# Shaping a minibinder against a RiboL-PSP-HEPN domain protein

Target sequence: MSDNQDNSAQMYKKLIRFFLEREIASFYEFLKTLDEGLSIRRQELSANIDIASSKLDGIDKNDERRKELINLMVEAEQVKGFTNLLRQSFLTSLYSFMELWLVRECHLDSKRRDGGESYKSTKGKGIEKVKKYFSSIMASDYPFGSSQDWLWIKNFQLLRDCIIHRQGSLTGFSDFEIDSTLVKFIDRENGLSLFGIDNKQVFIEYEFCLKALQTVHRFMLALFAL

Starting binder, 91 residues: MKTKEEVIEETRKMLEEEGVDEELIEELLDLLEGLIEMAKRMGNPDIFKDLPEFIEGIAEEASSPEQRENILKVGKVLEEAKKEVEKVLES

Here is the predicted structure of the unmutated complex.
């Protein structure tokens, strides 16, 4: 009789949903707290820069007033850099969270089907292996082939790789073979831009982080709702 | 101090003693291992907070007394596992 197995699967889905929602909620709260704190600091610096700038009447005569403005501008640039670094860390943590859950779901599904052999024998690594596994098992390629979210996540992977291996630089150290897919993604995505010398450093806005979190959340719910 | 592997094995034995279905046991242990790894990677937080209240909520929605009892058995074991997981995360 399948009633007990249906009850166990239903309980398991509820537990997965519980832990998934708690972790996702933590990412939402972290992002909100980060943005609120950085906004306050940025506003304070902007106001102080305006004040210091207004004091430069007779500008070539007071090294201390010019030095104060320069120090504030340096501080503002540091906050911009810190903000970008924190957002990079947010994105890599989010990606790792998603990858871990996707890989775990494949392992579990394979254990139920054939003791784990089908996933073990699937070629590839990371989310490519995940997609390949489910494509080989299912009559439908949902949520992978019919979802805009999967295509977006593949571009997110390119950005994550750039962050991890190049610290967000498109040129790298000596081999600057730029991935044109990543460049196109940055160009079209709200919340991503390029800055720095020769516009080679990726800058990450709050709205991109929020979109990434929402996209990952939606995709994972689709996969686990099964 | 217990290792992750020791916590998993002790949890398995407790689930078996409660008579939990073998397939569900494997699913729960895989979930627990993944949660420990994520907690270590994220540097944080109390991933088991609110679990007792959540288990009670699921149990209240159970379609039969038998299902309710099974849910409570799993909840009891996960609460014991929580204590040992917290120790693993401190190391």
């Amino acid at each position: 009789m399948s009633d007990n197995q249906d009850n166990s699967a239903q309980m398991y889905k509820k537990l997965i949903r519980f832990f998934l929602e708690r972790e996702i909620a933590s990412f939402y709260e972290f992002l909100k707290t980060l943005d609120e704190g950085l906004s306050i600091r940025r506003q304070e610096l902007s106001a102080n820069i305006d004040i210091a700038s207004s004091k430069l009447d007779g500008i070539d005569k007071n090294d201390e007033r010019r030095k104060e403005l320069i120090n504030l501008m340096v501080e503002a640039e540091q906050v911009k850099g810190f903000t970008n670094l924190l957002r990079q860390s947010f994105l890599t943590s989010l990606y790792s969270f998603m990858e871990l859950w996707l890989v775990r779901e494949c392992h579990l599904d394979s254990k139920r089907r054939d003791g784990g052999e089908s996933y073990k024998s699937t070629k590839g690594k990371g989310i490519e292996k995940v997609k390949k596994y489910f494509s080989s098992i299912m009559a439908s390629d949902y949520p992978f082939g019919s979802s805009q979210d999967w295509l977006w996540i593949k571009n997110f992977q390119l950005l994550r790789d750039c962050i991890i291996h190049r610290q967000g630089s498109l040129t790298g150290f000596s081999d600057f073979e730029i991935d044109s897919t990543l460049v196109k993604f940055i160009d079209r995505e709200n919340g991503l831009s390029l800055f720095g010398i020769d516009n080679k450093q990726v800058f990450i806005e709050y709205e991109f982080c929020l979109k990434a979190l929402q996209t990952v959340h939606r995709f994972m719910l689709a996969l686990f709702a099964l | 101090m217990k290792t992750k592997e020791e916590v998993i094995e002790e949890t398995r034995k407790m689930l078996e003693e409660e008579g939990v279905d073998e397939e569900l046991i494997e699913e729960l242990l895989d979930l627990l291992e993944g949660l420990i790894e994520m907690a270590k990677r994220m540097g944080n937080p109390d991933i088991f907070k609110d679990l007792p209240e959540f288990i009670e909520g699921i149990a209240e929605e159970a379609s039969s007394p038998e299902q309710r009892e099974n849910i409570l058995k799993v909840g009891k074991v996960l609460e014991e596992a929580k204590k040992e997981v917290e120790k693993v995360l401190e190391s």

The target was a RiboL-PSP-HEPN domain-containing protein from unclassified Anaerolineae, or possibly one domain of it. The site was helical, with nonpolar target residues such as M11, L15, F18, F19, F97 and W101 alongside the positively charged K14, R22, K111 and R112. The starting binder, the first lead, met it with helix 2, the following loop, and helices 3 and 4.

All structures and binding effects described here were predicted by a model, and none was measured at the bench.

## L to K at position 24, G to Y at 34, K to Y at 49

These swaps were expected to hurt badly, and the variant could not be placed reliably on the target. In helix 2, L24 had rested against target S8 and M11, while G34 lay near target L100 and R104. Added charge or bulk may have been unwelcome there, though the loop swap could also have contributed.

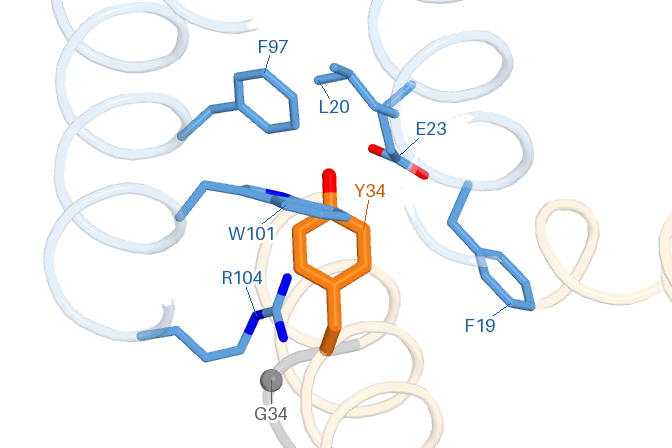
G to Y at position 34, overlaid on the earlier pose, with the old side chain gray, the new one orange, and target residues including F19, W101 and R104 blue. Dashes in these pictures mark polar contacts in a single prediction; the discussion ignores those that don't recur across predictions.

## E to M at position 27, L to F at 51

This pair was expected to help, and the variant became the current lead. In helix 3, L51 had contacted only target F18, whereas F51 also reached L15 and F19, plausibly filling that nonpolar patch better. Binder M27 gave up a salt bridge to target R112 but lay against it and Y12. Binder E26 gained a salt bridge to target K111.

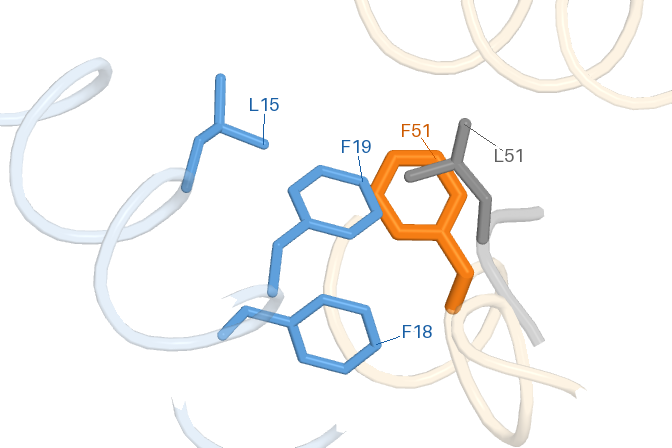
L to F at position 51, beside target L15, F18 and F19.

## E to Q at position 33, M to L at 42, Q to L at 67

The prediction was that these swaps would hurt greatly. Binder L42 kept target F27 but lost S93, and binder L35 lost target W101. Position 67 still touched target N7, and position 33 still lacked a steady partner. Branched leucine may lack methionine's reach, although the contact changes seemed small for such a setback.

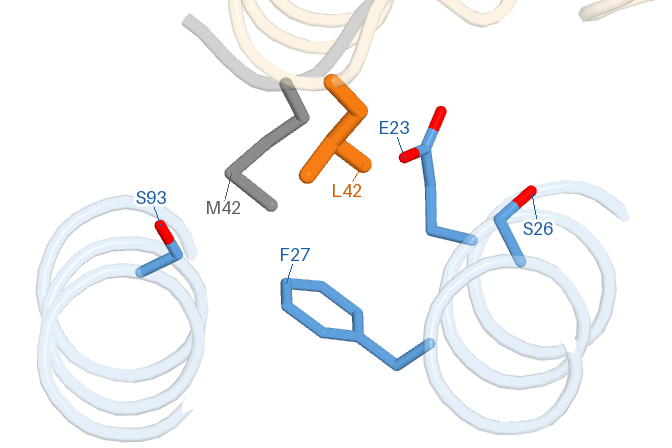
M to L at position 42, with target E23, S26, F27 and S93.

## L to D at position 24, M to H at 42

Binding was expected to suffer severely. Binder D24 hydrogen-bonded to target S8 but lost leucine's contact with M11. Binder H42 only grazed target F97, leaving F27 and S93. Both ends of helix 2 thus shed packing, which the new hydrogen bond apparently could not replace.

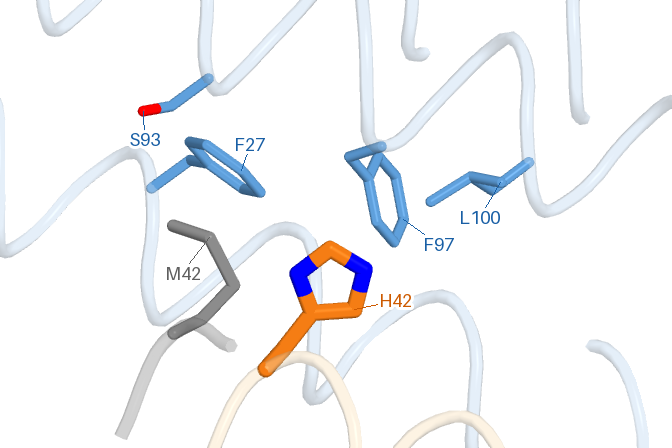
M to H at position 42, among target F27, S93, F97 and L100.

## M to I at position 27, M to V at 38

Together these were expected to hurt badly, and no dependable complex emerged. Binder M27 had met target Y12 and R112, and binder M38 had met target E23, F97 and L100. Both replacements are shorter and branch near the backbone, but which mattered could not be separated.

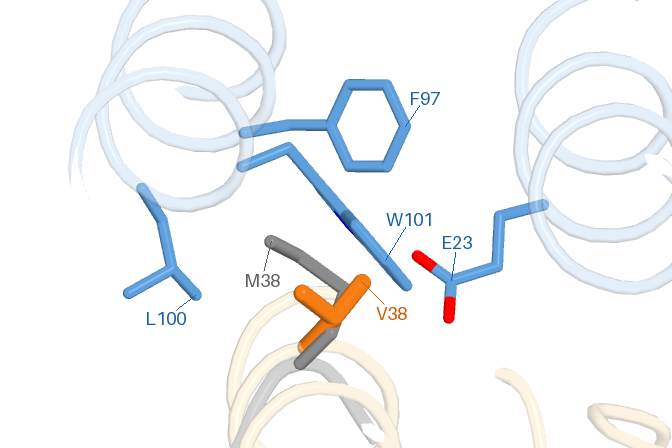
M to V at position 38, overlaid on the earlier pose beside target E23, F97, L100 and W101.

## L to I at position 35, D to E at 50

These conservative swaps were expected to make little difference and were not kept. Binder I35 held target F19 but lost W101, while loop position 50 stayed at the fringe of target F18 and R22. New contacts, from binder L31 to target I16 and binder N44 to target S26, may have offset the loss.

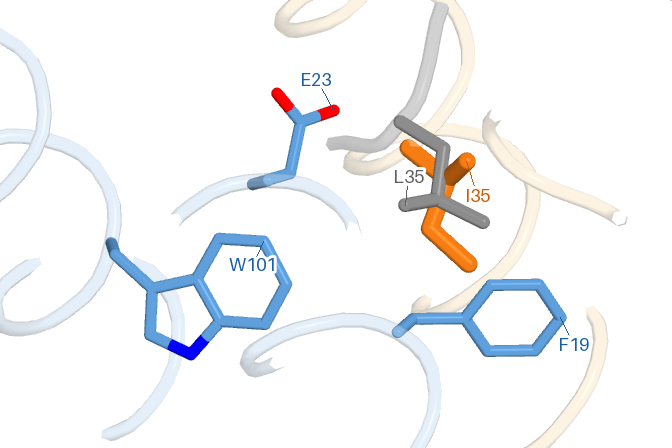
L to I at position 35, near target F19, E23 and W101.

## I to M at position 58, Q to Y at 67

The combination was expected to help, so both swaps joined the current lead. In helix 3, M58 added target M11 and L15 to the existing K14 contact. In helix 4, Q67 had simply leaned on target N7. Tyrosine covered target N7 and M11, hydrogen-bonding to their backbone and to Q10. Enclosing target M11 more fully was a plausible shared benefit.

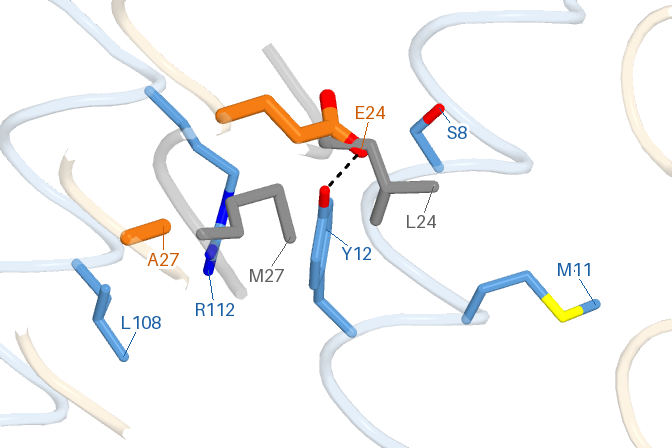
L to E at position 24 and M to A at 27, with target S8, M11, Y12 and R112.



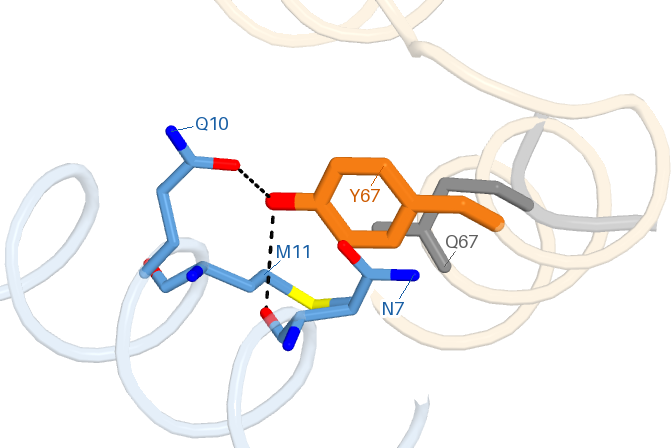
Q to Y at position 67, beside target N7, Q10 and M11.## L to E at position 24, M to A at 27

This variant was tried just before the swaps at 58 and 67, on the lead that lacked them. It was expected to hurt greatly, and its placement was uncertain. It put a charge where binder L24 had met target M11 and shortened the side chain facing target Y12 and R112, probably costing nonpolar contact.

## M to T at position 38, I to V at 47, E to D at 66

Added to the lead carrying M58 and Y67, these swaps were expected to help, and all were carried forward. Binder T38 lost target L100 but kept E23 and F97, and its hydroxyl offered target W101 a hydrogen bond. Loop residue V47 added target E23, while binder M42 gained target S96 and F97. Position 66 remained without a steady partner. The smaller side chains may have let this region settle closer.

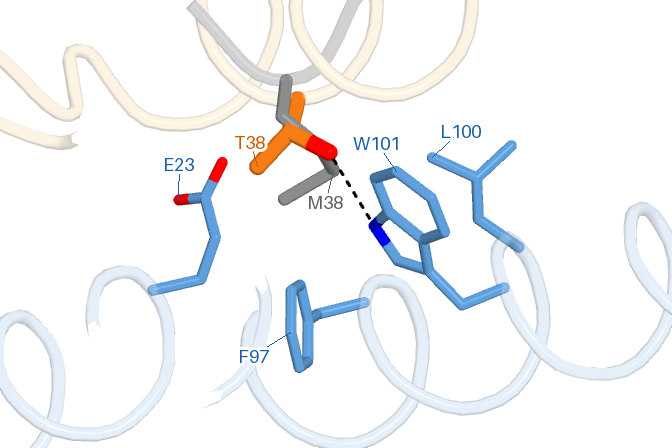
M to T at position 38, with target E23, F97, L100 and W101.

## F to Y at position 48, D to H at 50, L to A at 78

This set was expected to hurt severely and gave no trustworthy binding geometry. Binder F48 had touched target F19, and binder L78 target L15, whereas binder D50 was peripheral. Adding a hydroxyl and trimming a leucine may have disturbed the nonpolar center.

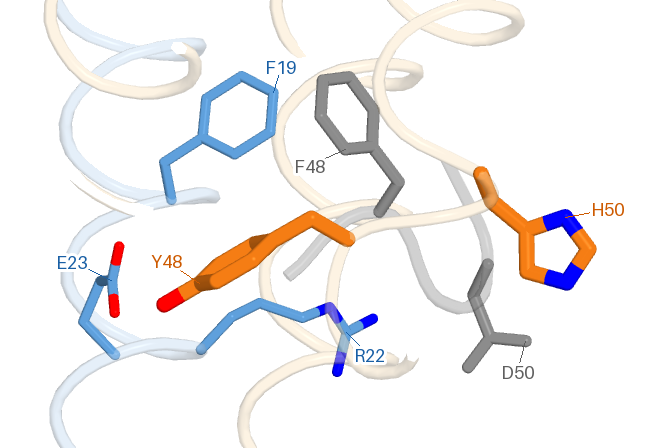
D to H at position 50 and F to Y at 48, overlaid on the earlier pose near target F19, R22 and E23.

## F to D at position 48, F to V at 54

Replacing both rings was expected to hurt badly, and the model found no convincing arrangement. Binder F48 had covered target F19, and binder F54 target K14, L15 and F18. A carboxylate and a small valine were probably poor substitutes on this largely oily surface.

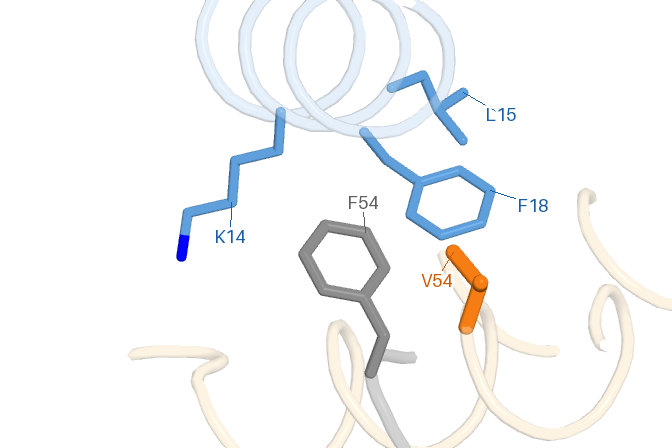
F to V at position 54, beside target K14, L15 and F18.

## F to Y at position 54, E to D at 61

These helix 3 swaps were expected to hurt. Binder Y54 hydrogen-bonded to the backbone of target K14, but both it and binder M58 lost target L15. Binder D61 lost a marginal touch on target K14, and binder D21 its hydrogen bond to target S8. Covering target L15 may have mattered more than the new bond.

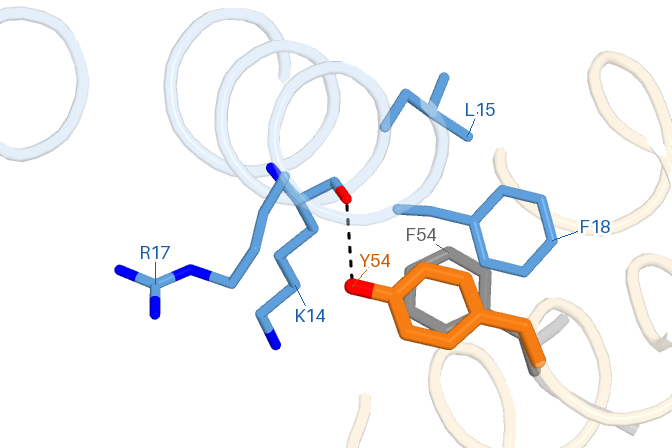
F to Y at position 54, with target K14, L15, R17 and F18.

## M to Q at position 27, V to I at 47

Predicted binding fell with this pair. Binder Q27 retained target Y12 but lost S8, L108 and R112, and binder I47 retained target E23 but lost F19 and R22. Binder M42 also withdrew from target S96 and F97, suggesting a looser fit across the site.

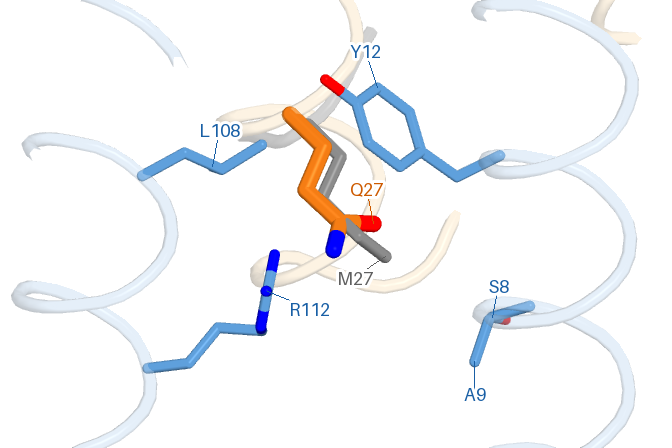
M to Q at position 27, near target S8, Y12, L108 and R112.

## E to R at position 26, G to V at 34, I to L at 55

These swaps were expected to hurt. Reversing the charge at binder position 26 removed the salt bridge to target K111, and binder E23 lost its bridge to target R112. Binder V34 gained target W101 and R104, but binder L31 lost W101, and binder L55 made no lasting contact. Arginine probably suited this positive edge poorly.

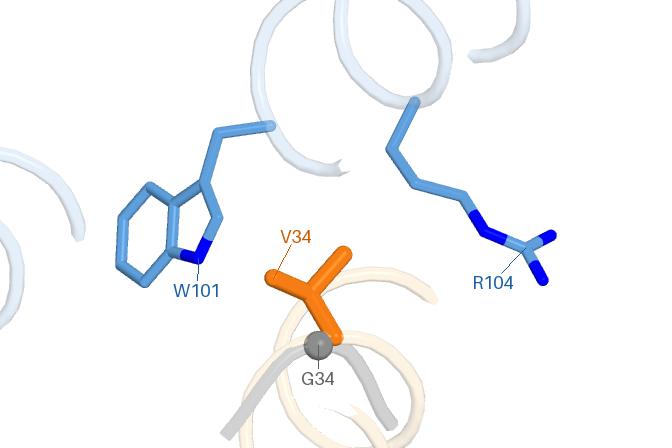
G to V at position 34, beside target W101 and R104.

## N to I at position 70, V to F at 74

This helix 4 pair was expected to hurt greatly, leaving the binder's placement unresolved. Binder V74 had sat against target M11, with binder N70 just in reach of it. A phenyl ring may have overcrowded that space.

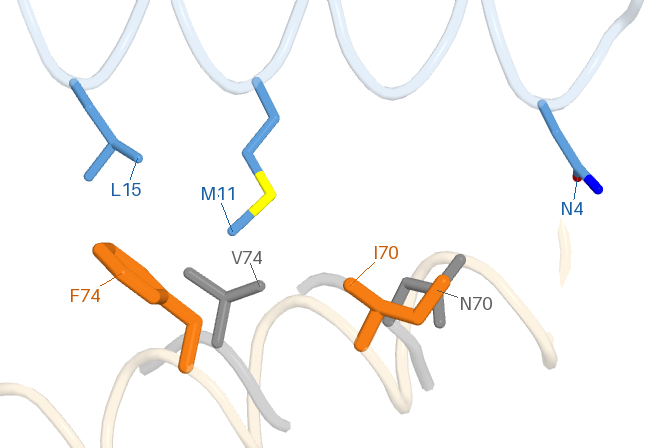
V to F at position 74 and N to I at 70, with target N4, M11 and L15.

## Y to A at position 67, L to K at 78

A large loss of binding was expected, and no reliable complex was modelled. Alanine removed the ring and hydroxyl that had engaged target N7 and M11, while lysine brought a charge toward target L15. Either could have been responsible.

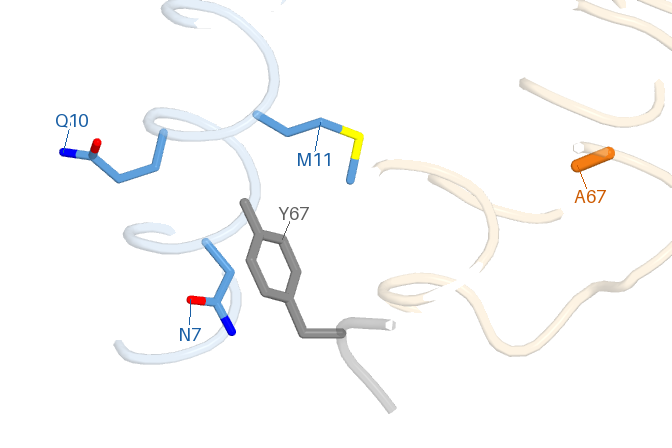
Y to A at position 67, overlaid on the earlier pose beside target N7, Q10 and M11.

## M to A at position 27, D to Y at 30

The pair was expected neither to help nor to hurt appreciably, so the current lead stayed. Binder A27 touched only target Y12. Binder Y30 lost the salt bridge to target R104 but kept the backbone hydrogen bond and spread over target R104, H107 and L108. The ring may have compensated for the missing methionine one helical turn away.

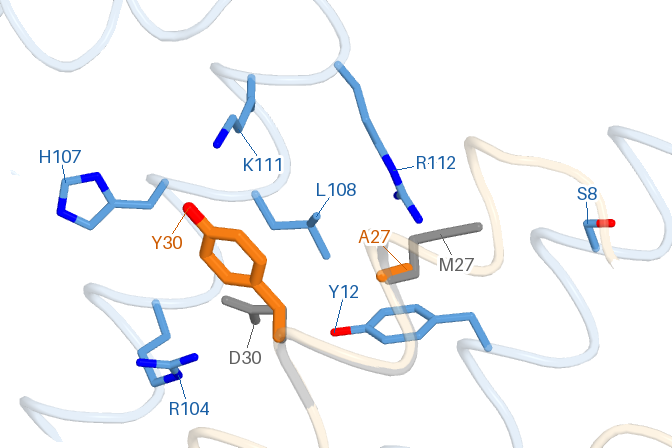
M to A at position 27 and D to Y at 30, with target Y12, R104, H107, L108 and R112.

## T to A at position 38, I to L at 71

These swaps were expected to hurt badly. Binder A38 lost target F97 and the hydrogen bond to W101, while binder L71 still met target M11. Binder D21, D30 and M42 also lost interactions. The contacts pointed toward threonine's importance, although no variant isolated it.

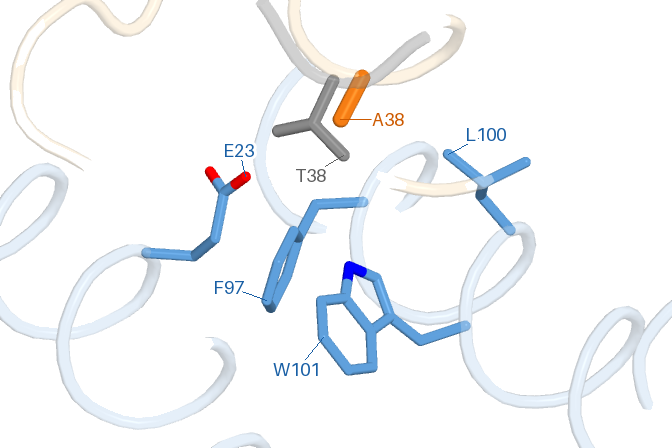
T to A at position 38, among target E23, F97, L100 and W101.

## The final design and what the target favors

The best design was the lead formed by the swaps at 38, 47 and 66. It carried M27, T38, V47, F51, M58, D66 and Y67, had a confidently modelled interface, and was predicted to be far better than the start.

Final binder: MKTKEEVIEETRKMLEEEGVDEELIEMLLDLLEGLIETAKRMGNPDVFKDFPEFIEGMAEEASSPDYRENILKVGKVLEEAKKEVEKVLES

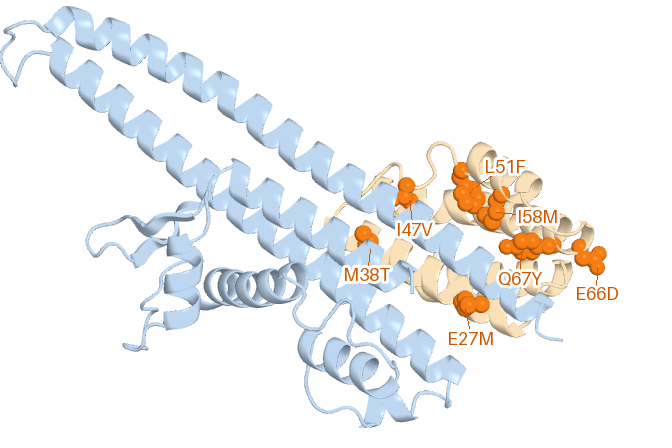
The final complex, with the target pale blue, the binder pale orange, and side chains that differ from the start as orange spheres.

The predictions favored nonpolar cover for target M11, L15, F18 and F19. The binder supplied it with phenylalanines at 48, 51 and 54 and aliphatic side chains at 24, 31, 35, 58, 71, 74 and 78. Around that center, they favored binder Y67 and T38, which combined packing with hydrogen bonds, a flexible M42 and a compact V47. Acidic binder residues at 23, 26, 30 and 33 complemented target R104, K111 and R112. Methionine suited position 27, though alanine was tolerated alongside binder Y30.

The predictions disfavored variants with charges at binder positions 24, 48 or 78, a positive residue at 26, extra bulk at 34 or 74, or replacements for F48, F54 or M42. Because the swaps came in groups, each of these preferences remains an inference.